# Designing a nanobody against a HicB antitoxin

The target is a type II toxin-antitoxin system HicB family antitoxin from *Photobacterium kishitanii*.

Target sequence: MKYLYPVAIELGDEKTAYGVCFPDLDGCFTAGDTYDEALINAPDAIDMYLEDLADNGKTPPIPTKIEAHINDPEYVVFLWSIIEIDVSPYMGGQ

Starting nanobody, numbered sequentially along the chain: QVQLQESGGGLVQAGGSLRLSCAASGNISSTDVFGWYRQAPGKERELVAGIAHFGIANYADSVKGRFTISRDNAKNTVYLQMNSLKPEDTAVYYCAVRRWSRGYGGGPIYYWGQGTQVTVSS

The two are predicted to dock like this:
Amino acid sequence: MKYLYPVAIELGDEKTAYGVCFPDLDGCFTAGDTYDEALINAPDAIDMYLEDLADNGKTPPIPTKIEAHINDPEYVVFLWSIIEIDVSPYMGGQ
Amino acid sequence: QVQLQESGGGLVQAGGSLRLSCAASGNISSTDVFGWYRQAPGKERELVAGIAHFGIANYADSVKGRFTISRDNAKNTVYLQMNSLKPEDTAVYYCAVRRWSRGYGGGPIYYWGQGTQVTVSS
Repeated sequence: MKYLYPVAIELGDEKTAYGVCFPDLDGCFTAGDTYDEALINAPDAIDMYLEDLADNGKTPPIPTKIEAHINDPEYVVFLWSIIEIDVSPYMGGQ
Repeated sequence: QVQLQESGGGLVQAGGSLRLSCAASGNISSTDVFGWYRQAPGKERELVAGIAHFGIANYADSVKGRFTISRDNAKNTVYLQMNSLKPEDTAVYYCAVRRWSRGYGGGPIYYWGQGTQVTVSS
């Protein structure tokens, strides 16, 4: 079972990182010192967040679409992306 | 290492206008995202407008078409033009900067101003 999570990426520079936010995963963050590093780190951050939810008896949040967030003042961002995650490990099924 | 000073708050009649200013000083980055937040008594602080360095801006639905955020990068100052004010806009308004530190994985860091009171009389 695979979910497609929207990912909001903030621009970084020589002094700041590219910040990564996940509209559907409250409190989930990562970053990279380059754009590529931020994208590489994002799937791992989602997996860690979903594993923590599963450890507390919660299932993965159902993804929203980028269109729901594009006008949100929280997300004045450089780029939107979508990350596919295999959520089967976190669904609580035995 | 970033300091923010808000000004321009006050008492205004419904339908009136105010312009808030936020002067930023210290180690400002061109990638810093600025926001105006507000907190009414007994309510949670809410983000009403955000702006990136190059002027890309978004607004909460409650203020769209009435409020305009802008920035003057030469002065490191962010503005909130508030038009057609309503009693429900009454709140303390805070300026904030959001930044991501290199090597830091714990989320963005926020710097806050002290706030400025806006009161809209009916």

Every structure and binding outcome here is a computed prediction, not a measurement.

## Variant 1

Binder Ala57 grazes target Val76, Asn58 hydrogen-bonds to the target's 70–75 loop, Trp100 lies against target Ala17, Gly19, Cys21 and Phe29, and Arg102 pairs with target Asp33. Is Ala57Ile + Asn58Trp + Trp100Asn + Arg102Tyr predicted to disrupt association?

Yes, severely, so the starting design remains the parent sequence. No reliable pose emerges, probably because three well-connected side chains disappear together.

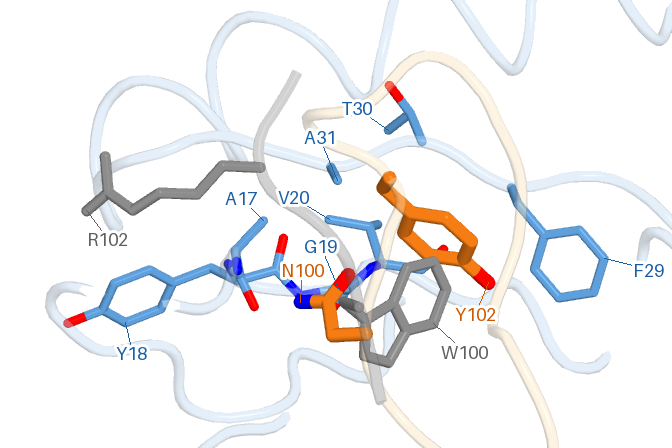
Arg102Tyr + Trp100Asn overlaid on the parent's pose near target Ala17, Gly19 and Phe29, with old side chains gray, new ones orange and target residues blue. In every panel, a dashed line is a polar contact in that particular model; the description keeps to bonds found in a majority of the models.

## Variant 2

Binder Val33 and Gly50 both brush target Val76, while Arg99 rests on target Thr16. What happens to predicted binding with Val33Lys + Gly50Ala + Arg99Pro?

It gets much weaker. The complex cannot be modelled with confidence; proline may distort CDR3, or the larger side chains may crowd the interface.

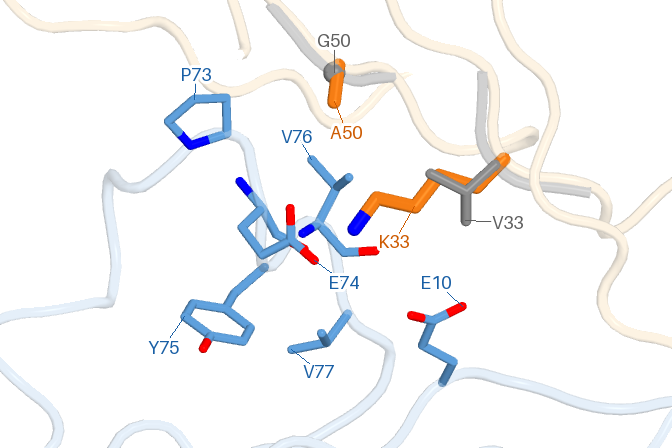
Val33Lys + Gly50Ala overlaid on the parent's pose near target Glu10, Pro73 and Val76.

## Variant 3

Binder Ser29 hydrogen-bonds to target Asp13, Ser101 skims target Ala17, and Gly106 skims target Phe29. Would Ser29Tyr + Ser101Pro + Gly106Tyr leave the nanobody binding any differently?

Yes, it is predicted to bind more strongly, and all three mutations enter the parent sequence. Tyr29 lies against target Lys15 and Thr16, and binder Ile56 gains contact with target Val76. Pro101 and Tyr106 remain peripheral. Added contact area or a stiffer CDR3 could explain the gain.

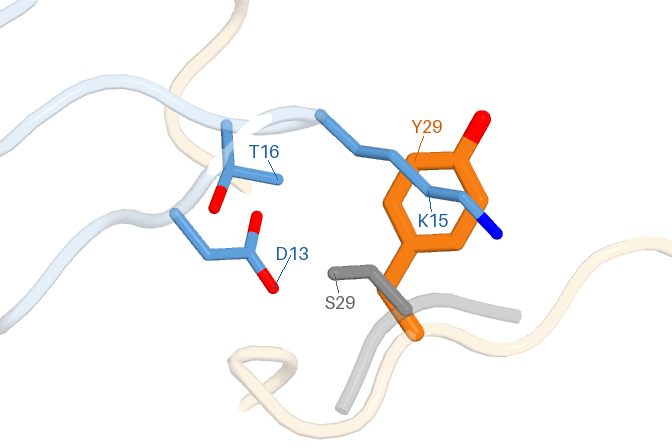
Ser29Tyr beside target Asp13, Lys15 and Thr16.

## Variant 4

Binder Tyr29 covers target Lys15 and Thr16, Ile56 meets target Val76, Tyr59 grazes target Pro73, and Pro108 sits on target Phe29. Would Tyr29Ser + Ile56Phe + Tyr59Leu + Pro108Thr be expected to bind less well than the parent sequence?

Yes, far less well, and it is set aside. Ser29 regains its bond to target Asp13, but Thr108 loses hold of target Phe29. Giving up two ring contacts may outweigh one hydrogen bond.

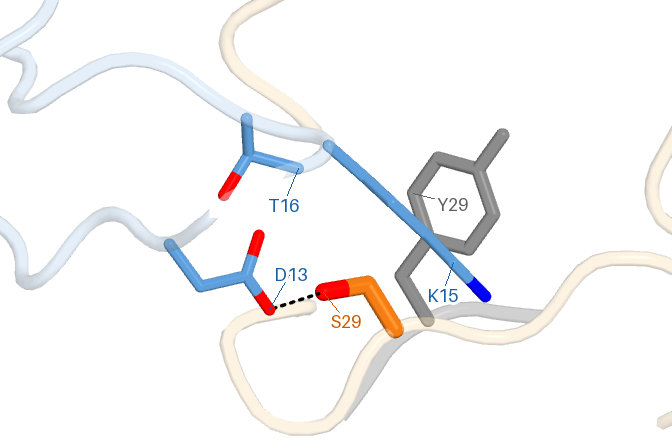
Tyr29Ser beside target Asp13, Lys15 and Thr16.

## Variant 5

Binder Thr31 hydrogen-bonds to target Thr16, Ile56 meets target Val76, and Asn58 bonds to the backbone of target Ile70 and Asp72. You need a binder at least as good as the parent sequence. Does Thr31Ser + Ile56Met + Asn58Val clear that bar?

No, its predicted binding falls far short. Ser31 keeps its hydrogen bond, but Met56 makes only glancing contact and valine cannot replace asparagine's amide bonds. Binder Arg98 also loses its salt bridge to target Glu74. These losses plausibly add up.

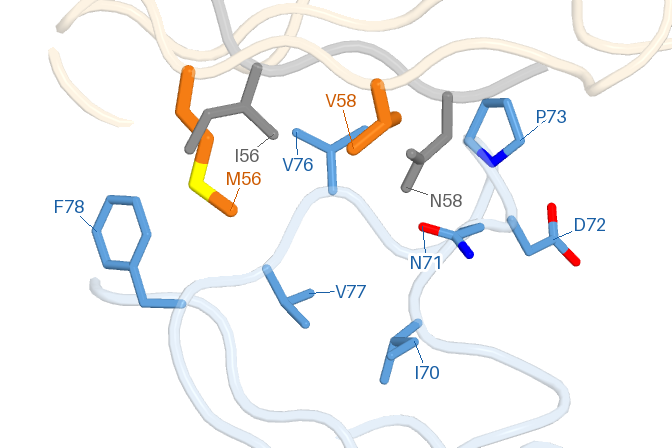
Asn58Val + Ile56Met near target Ile70, Asp72, Pro73 and Val76.

## Variant 6

Binder Val33 grazes target Glu10, Arg98 forms salt bridges with target Glu10 and Glu74, and Arg102 and Gly103 hydrogen-bond to target Asp33. Indicate whether Val33Ile + Arg98Phe + Arg102His + Gly103Ala raises, lowers or preserves predicted binding.

It lowers it sharply, leaving no dependable pose. Removing two positive charges facing an acidic surface is a likely cause.

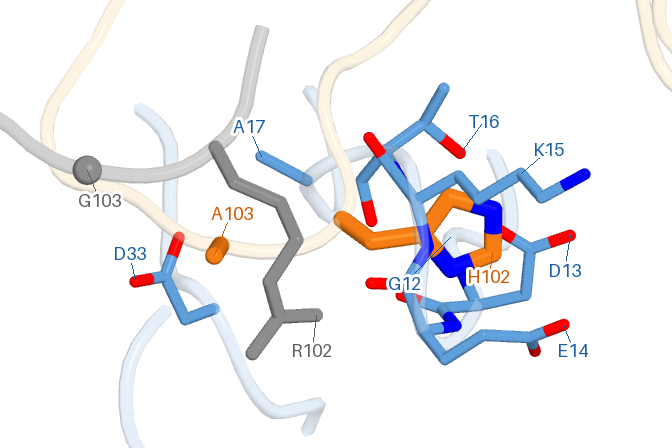
Arg102His + Gly103Ala overlaid on the parent's pose near target Asp13, Glu14 and Asp33.

## Variant 7

Binder Ala52 brushes target Val76 and Gly107 brushes target Phe29, while Trp100 spreads across the target's strands and hydrogen-bonds to target Glu10. Does Ala52Trp + Trp100Lys + Gly107Met disrupt the modelled association?

Yes, badly. The nanobody's placement becomes uncertain. Lysine might suit an acidic neighbor, but it probably cannot replace tryptophan's broad ring over this largely nonpolar patch.

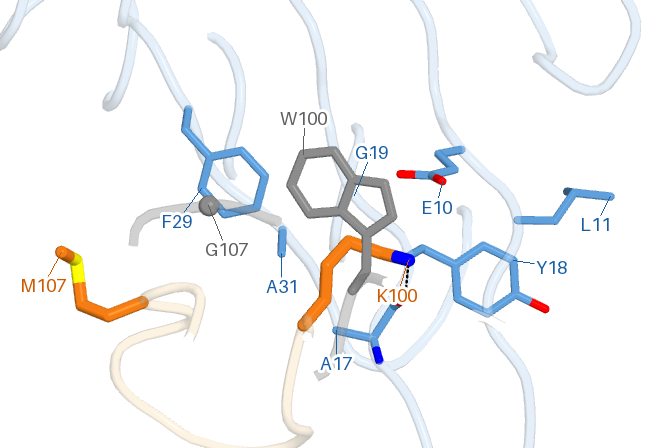
Trp100Lys + Gly107Met near target Glu10, Ala17, Gly19 and Phe29.

## Variant 8

Binder Tyr29 rests on target Lys15 and Thr16, His53 has no lasting contact, and Asn58 bonds to the target's 70–75 loop. What happens to predicted binding with Tyr29Arg + His53Thr + Asn58Gly?

It gets weaker. Arg29 keeps tyrosine's neighbors and binder Phe54 reaches target Phe78, but Gly58 only skims the loop and binder Ile56 leaves target Val76. A looser CDR2 grip is the likely cost.

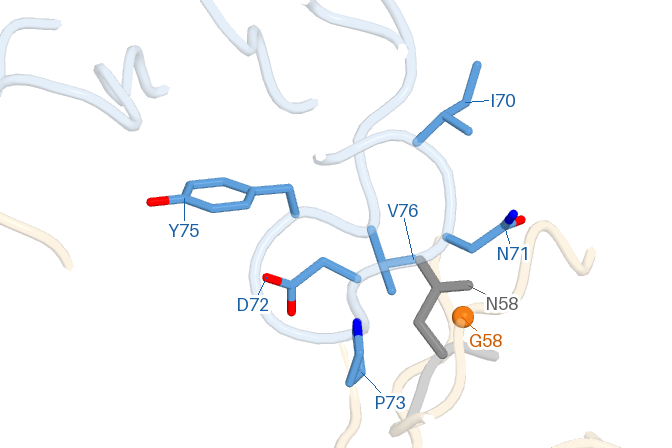
Asn58Gly beside target Ile70, Asn71, Asp72 and Pro73.

## Variant 9

Binder Arg102 reaches across target Asp13 to Thr16 and target Asp33, Tyr106 grazes target Phe29, and Tyr110 grazes target Glu74. Would Arg102Tyr + Tyr106Met + Tyr110Glu change predicted binding?

Yes, it becomes far weaker, with no trustworthy pose. Losing a cation while adding glutamate near target Glu74 probably worsens the charge match.

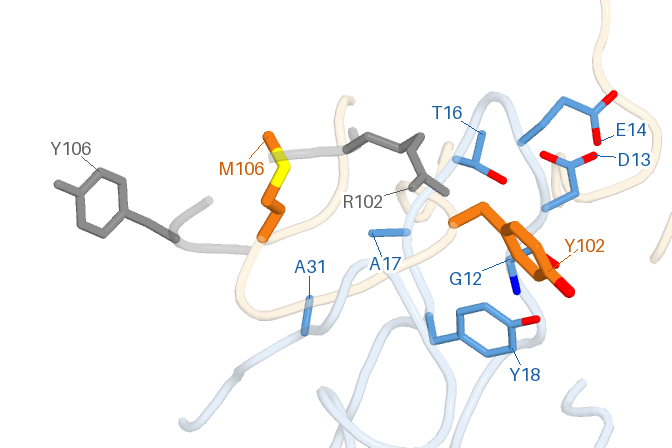
Arg102Tyr + Tyr106Met overlaid on the parent's pose near target Asp13, Glu14, Thr16 and Ala31.

## Variant 10

Binder Tyr29 contacts target Lys15, while Arg102 and Gly103 both hydrogen-bond to target Asp33. Would Tyr29Arg + Arg102Pro + Gly103Phe be expected to bind less well than the parent sequence?

Yes, much less well. No convincing complex forms. Proline removes the charge, and both CDR3 mutations restrict a backbone that may need glycine's freedom.

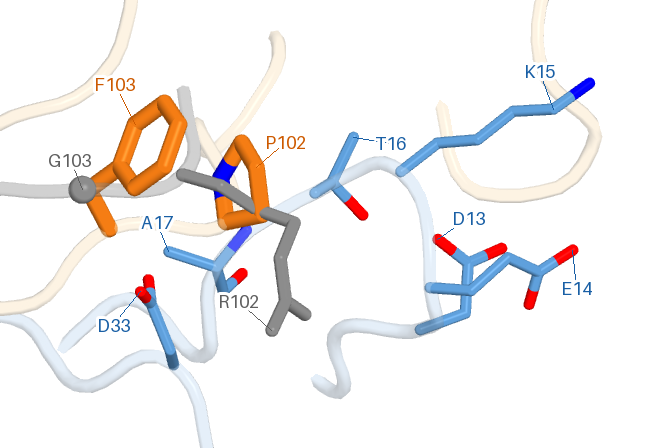
Arg102Pro + Gly103Phe overlaid on the parent's pose near target Asp13, Glu14 and Asp33.

## Variant 11

Binder Thr31 touches target Gly12, Asp13 and Thr16, Phe34 makes no steady contact, Asn58 bonds to target Ile70 and Asp72, and Pro101 skims target Ala17. Does Thr31Ser + Phe34Met + Asn58Gly + Pro101Leu at least match the parent sequence?

No, it is predicted to fall short. Ser31 bonds to target Asp13 and Thr16, but Gly58 forfeits the backbone bonds. Binder Arg98 loses its salt bridge to target Glu74, and Gly103 its bond to target Asp33. The gains apparently do not compensate.

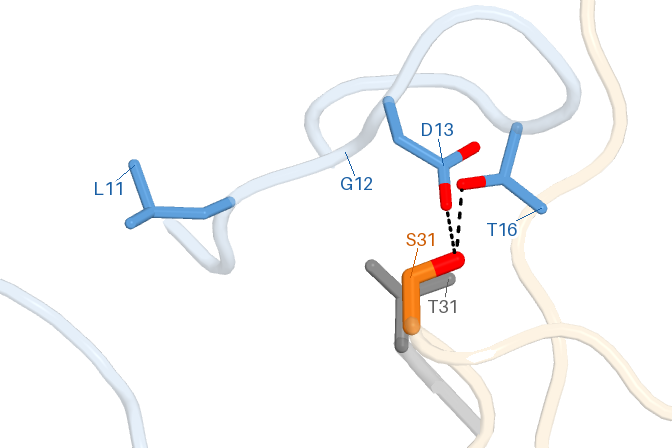
Thr31Ser beside target Gly12, Asp13 and Thr16.

## Variant 12

Binder Thr31 bonds to target Thr16, Asn58 holds the target's 70–75 loop, and Tyr110 brushes target Glu74. Indicate whether Thr31Arg + Asn58Ser + Tyr110Ile raises, lowers or preserves predicted binding.

It lowers it greatly, and no pose is well supported. Serine may be too short to reach asparagine's partners, and arginine may fit poorly at 31.

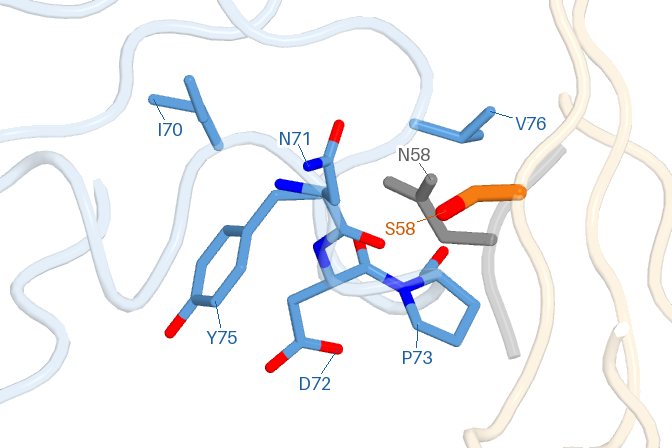
Asn58Ser beside target Ile70, Asn71, Asp72 and Pro73.

## Variant 13

Binder Tyr29 lies on target Lys15 and Thr16, Ser30 grazes target Asp13, and Gly103's backbone bonds to target Asp33. Is Tyr29Arg + Ser30Thr + Gly103Lys predicted to disrupt association?

Yes, severely. Thr30 gains a hydrogen bond to target Asp13, but Arg29 sits close to the like-charged target Lys15, and Lys103 loses contact. Positive charge seems useful only where it is well placed.

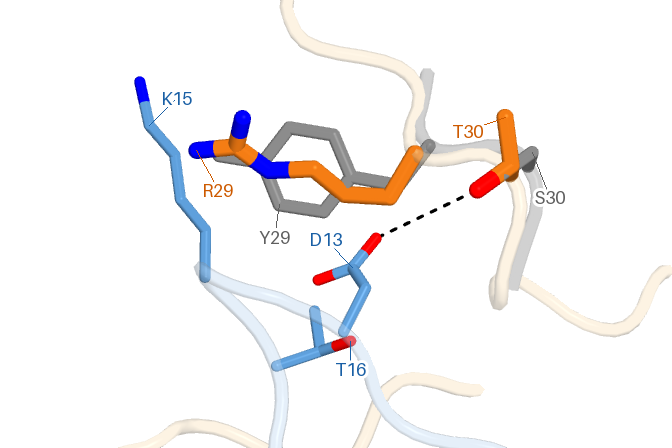
Tyr29Arg + Ser30Thr beside target Asp13, Lys15 and Thr16.

## Variant 14

Binder Thr31 bonds to target Thr16, Ile56 meets target Val76, Arg102 bonds to the backbone of target Asp13 and Asp33, and Gly107 skims target Phe29. What happens to predicted binding with Thr31Leu + Ile56Arg + Arg102Lys + Gly107Ile?

It improves, and this becomes the parent sequence. Leu31 extends its contacts to target Leu11, while Lys102 keeps the positive charge and adds a backbone bond to target Lys15. Arg56 and Ile107 make no steady contact, but binder Tyr106 settles onto target Thr30 and Ala31. Broader packing may offset losses such as binder Arg98's salt bridge to target Glu74.

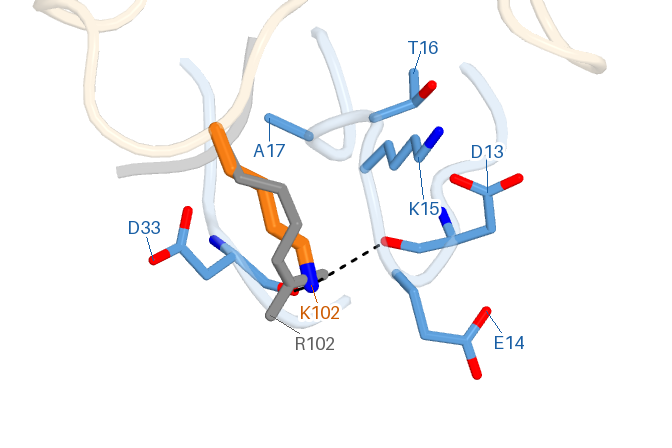
Arg102Lys beside target Asp13 to Ala17 and Asp33.

## Variant 15

Binder Phe54 grazes target Leu11, Asn58 rests against target Asn71 to Pro73, and Gly103 brushes target Asp33. Would Phe54Ile + Asn58Ile + Gly103Tyr leave the nanobody binding any differently?

Yes, more weakly, according to the prediction. Ile58 keeps its neighbors and adds target Val76, while Ile54 and Tyr103 lose touch with the target. These small contact changes do not clearly explain the decline.

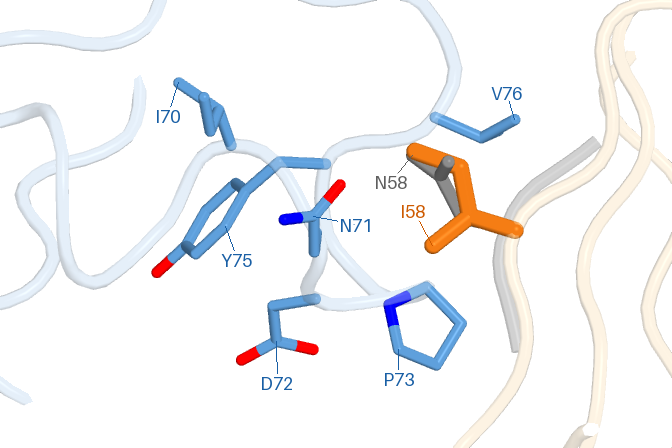
Asn58Ile beside target Asn71, Asp72, Pro73 and Val76.

## Variant 16

Binder Ser30 hydrogen-bonds to target Asp13, Phe54 grazes target Leu11, and Arg56 has no steady partner. Would Ser30Arg + Phe54Thr + Arg56Thr be expected to bind less well than the parent sequence?

No, it is predicted to bind better, and it becomes the parent sequence. Arg30 forms a salt bridge with target Asp13, Thr54 makes no lasting contact, and Thr56 brushes target Val76. The ion pair is the likeliest contributor, though it is not tested alone.

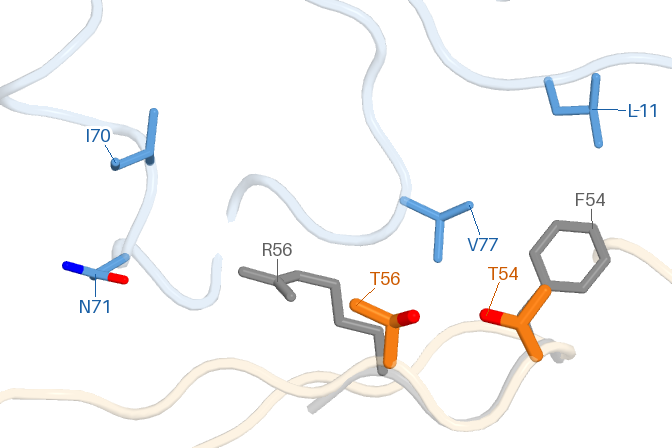
Arg56Thr + Phe54Thr near target Leu11, Ile70, Asn71 and Val77.

## Variant 17

Binder Gly50 and Thr56 both skim target Val76, while Lys102 lies among target Asp13, Glu14 and Asp33. Does Gly50Glu + Thr56Phe + Lys102Asp bind at least as well as the parent sequence?

No, it is predicted to fall far short, with no credible pose. Aspartate probably repels its acidic neighbors, and glutamate may be too large at 50.

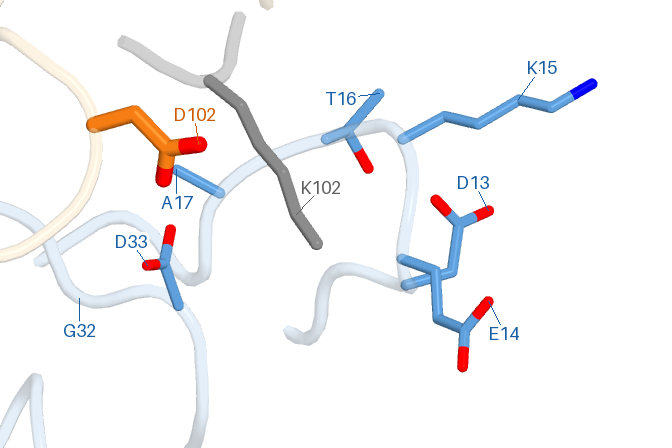
Lys102Asp beside target Asp13, Glu14, Lys15 and Asp33.

## Variant 18

Binder Gly50 brushes target Pro73, Tyr106 covers target Thr30 to Gly32, and Pro108 sits on target Phe29. Indicate whether Gly50Asn + Tyr106Gly + Pro108Val raises, lowers or preserves predicted binding.

It lowers it sharply. Val108 keeps its contact, but Gly106 leaves the target strand mostly uncovered. Asn50 bonds to target Pro73, while binder Leu47 loses that residue and Asn58 loses target Ile70 and Asn71. The new bond may come at its neighbors' expense.

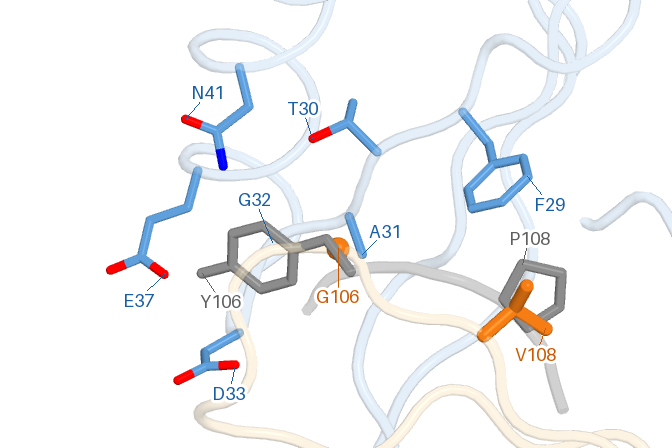
Tyr106Gly + Pro108Val beside target Phe29 to Asp33.

## What this target wants

The best design is variant 16, which combines the mutations of variants 3, 14 and 16. It has a confidently modelled interface and is predicted to bind far better than the starting nanobody.

Final sequence: QVQLQESGGGLVQAGGSLRLSCAASGNIYRLDVFGWYRQAPGKERELVAGIAHTGTANYADSVKGRFTISRDNAKNTVYLQMNSLKPEDTAVYYCAVRRWPKGYGYIPIYYWGQGTQVTVSS

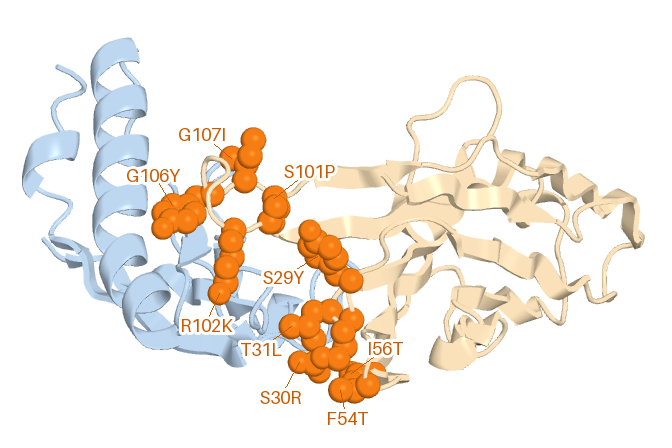
The final complex, with the target pale blue, the binder pale orange and side chains that differ from the start as orange spheres.

Because mutations always come in groups, individual preferences remain inferences. In CDR3, the predictions favor Trp100 across the target's strands, Arg98 paired with target Glu10, and lysine or arginine at 102 among target Asp13, Glu14 and Asp33. They also favor glycine at 103, Tyr106 over target Thr30 to Gly32, and Pro108 against target Phe29.

In CDR1, they favor Tyr29 against target Lys15, Arg30 paired with target Asp13, and a nonpolar Leu31 reaching target Leu11. The target's 70–75 loop is best served by Asn58, whose amide bonds to its backbone, supported by framework Leu47.

The predictions argue against replacing binder Trp100 or Asn58, removing the positive charge at 102, adding side chains at Gly50 or Gly103, and placing arginine at 29 beside target Lys15.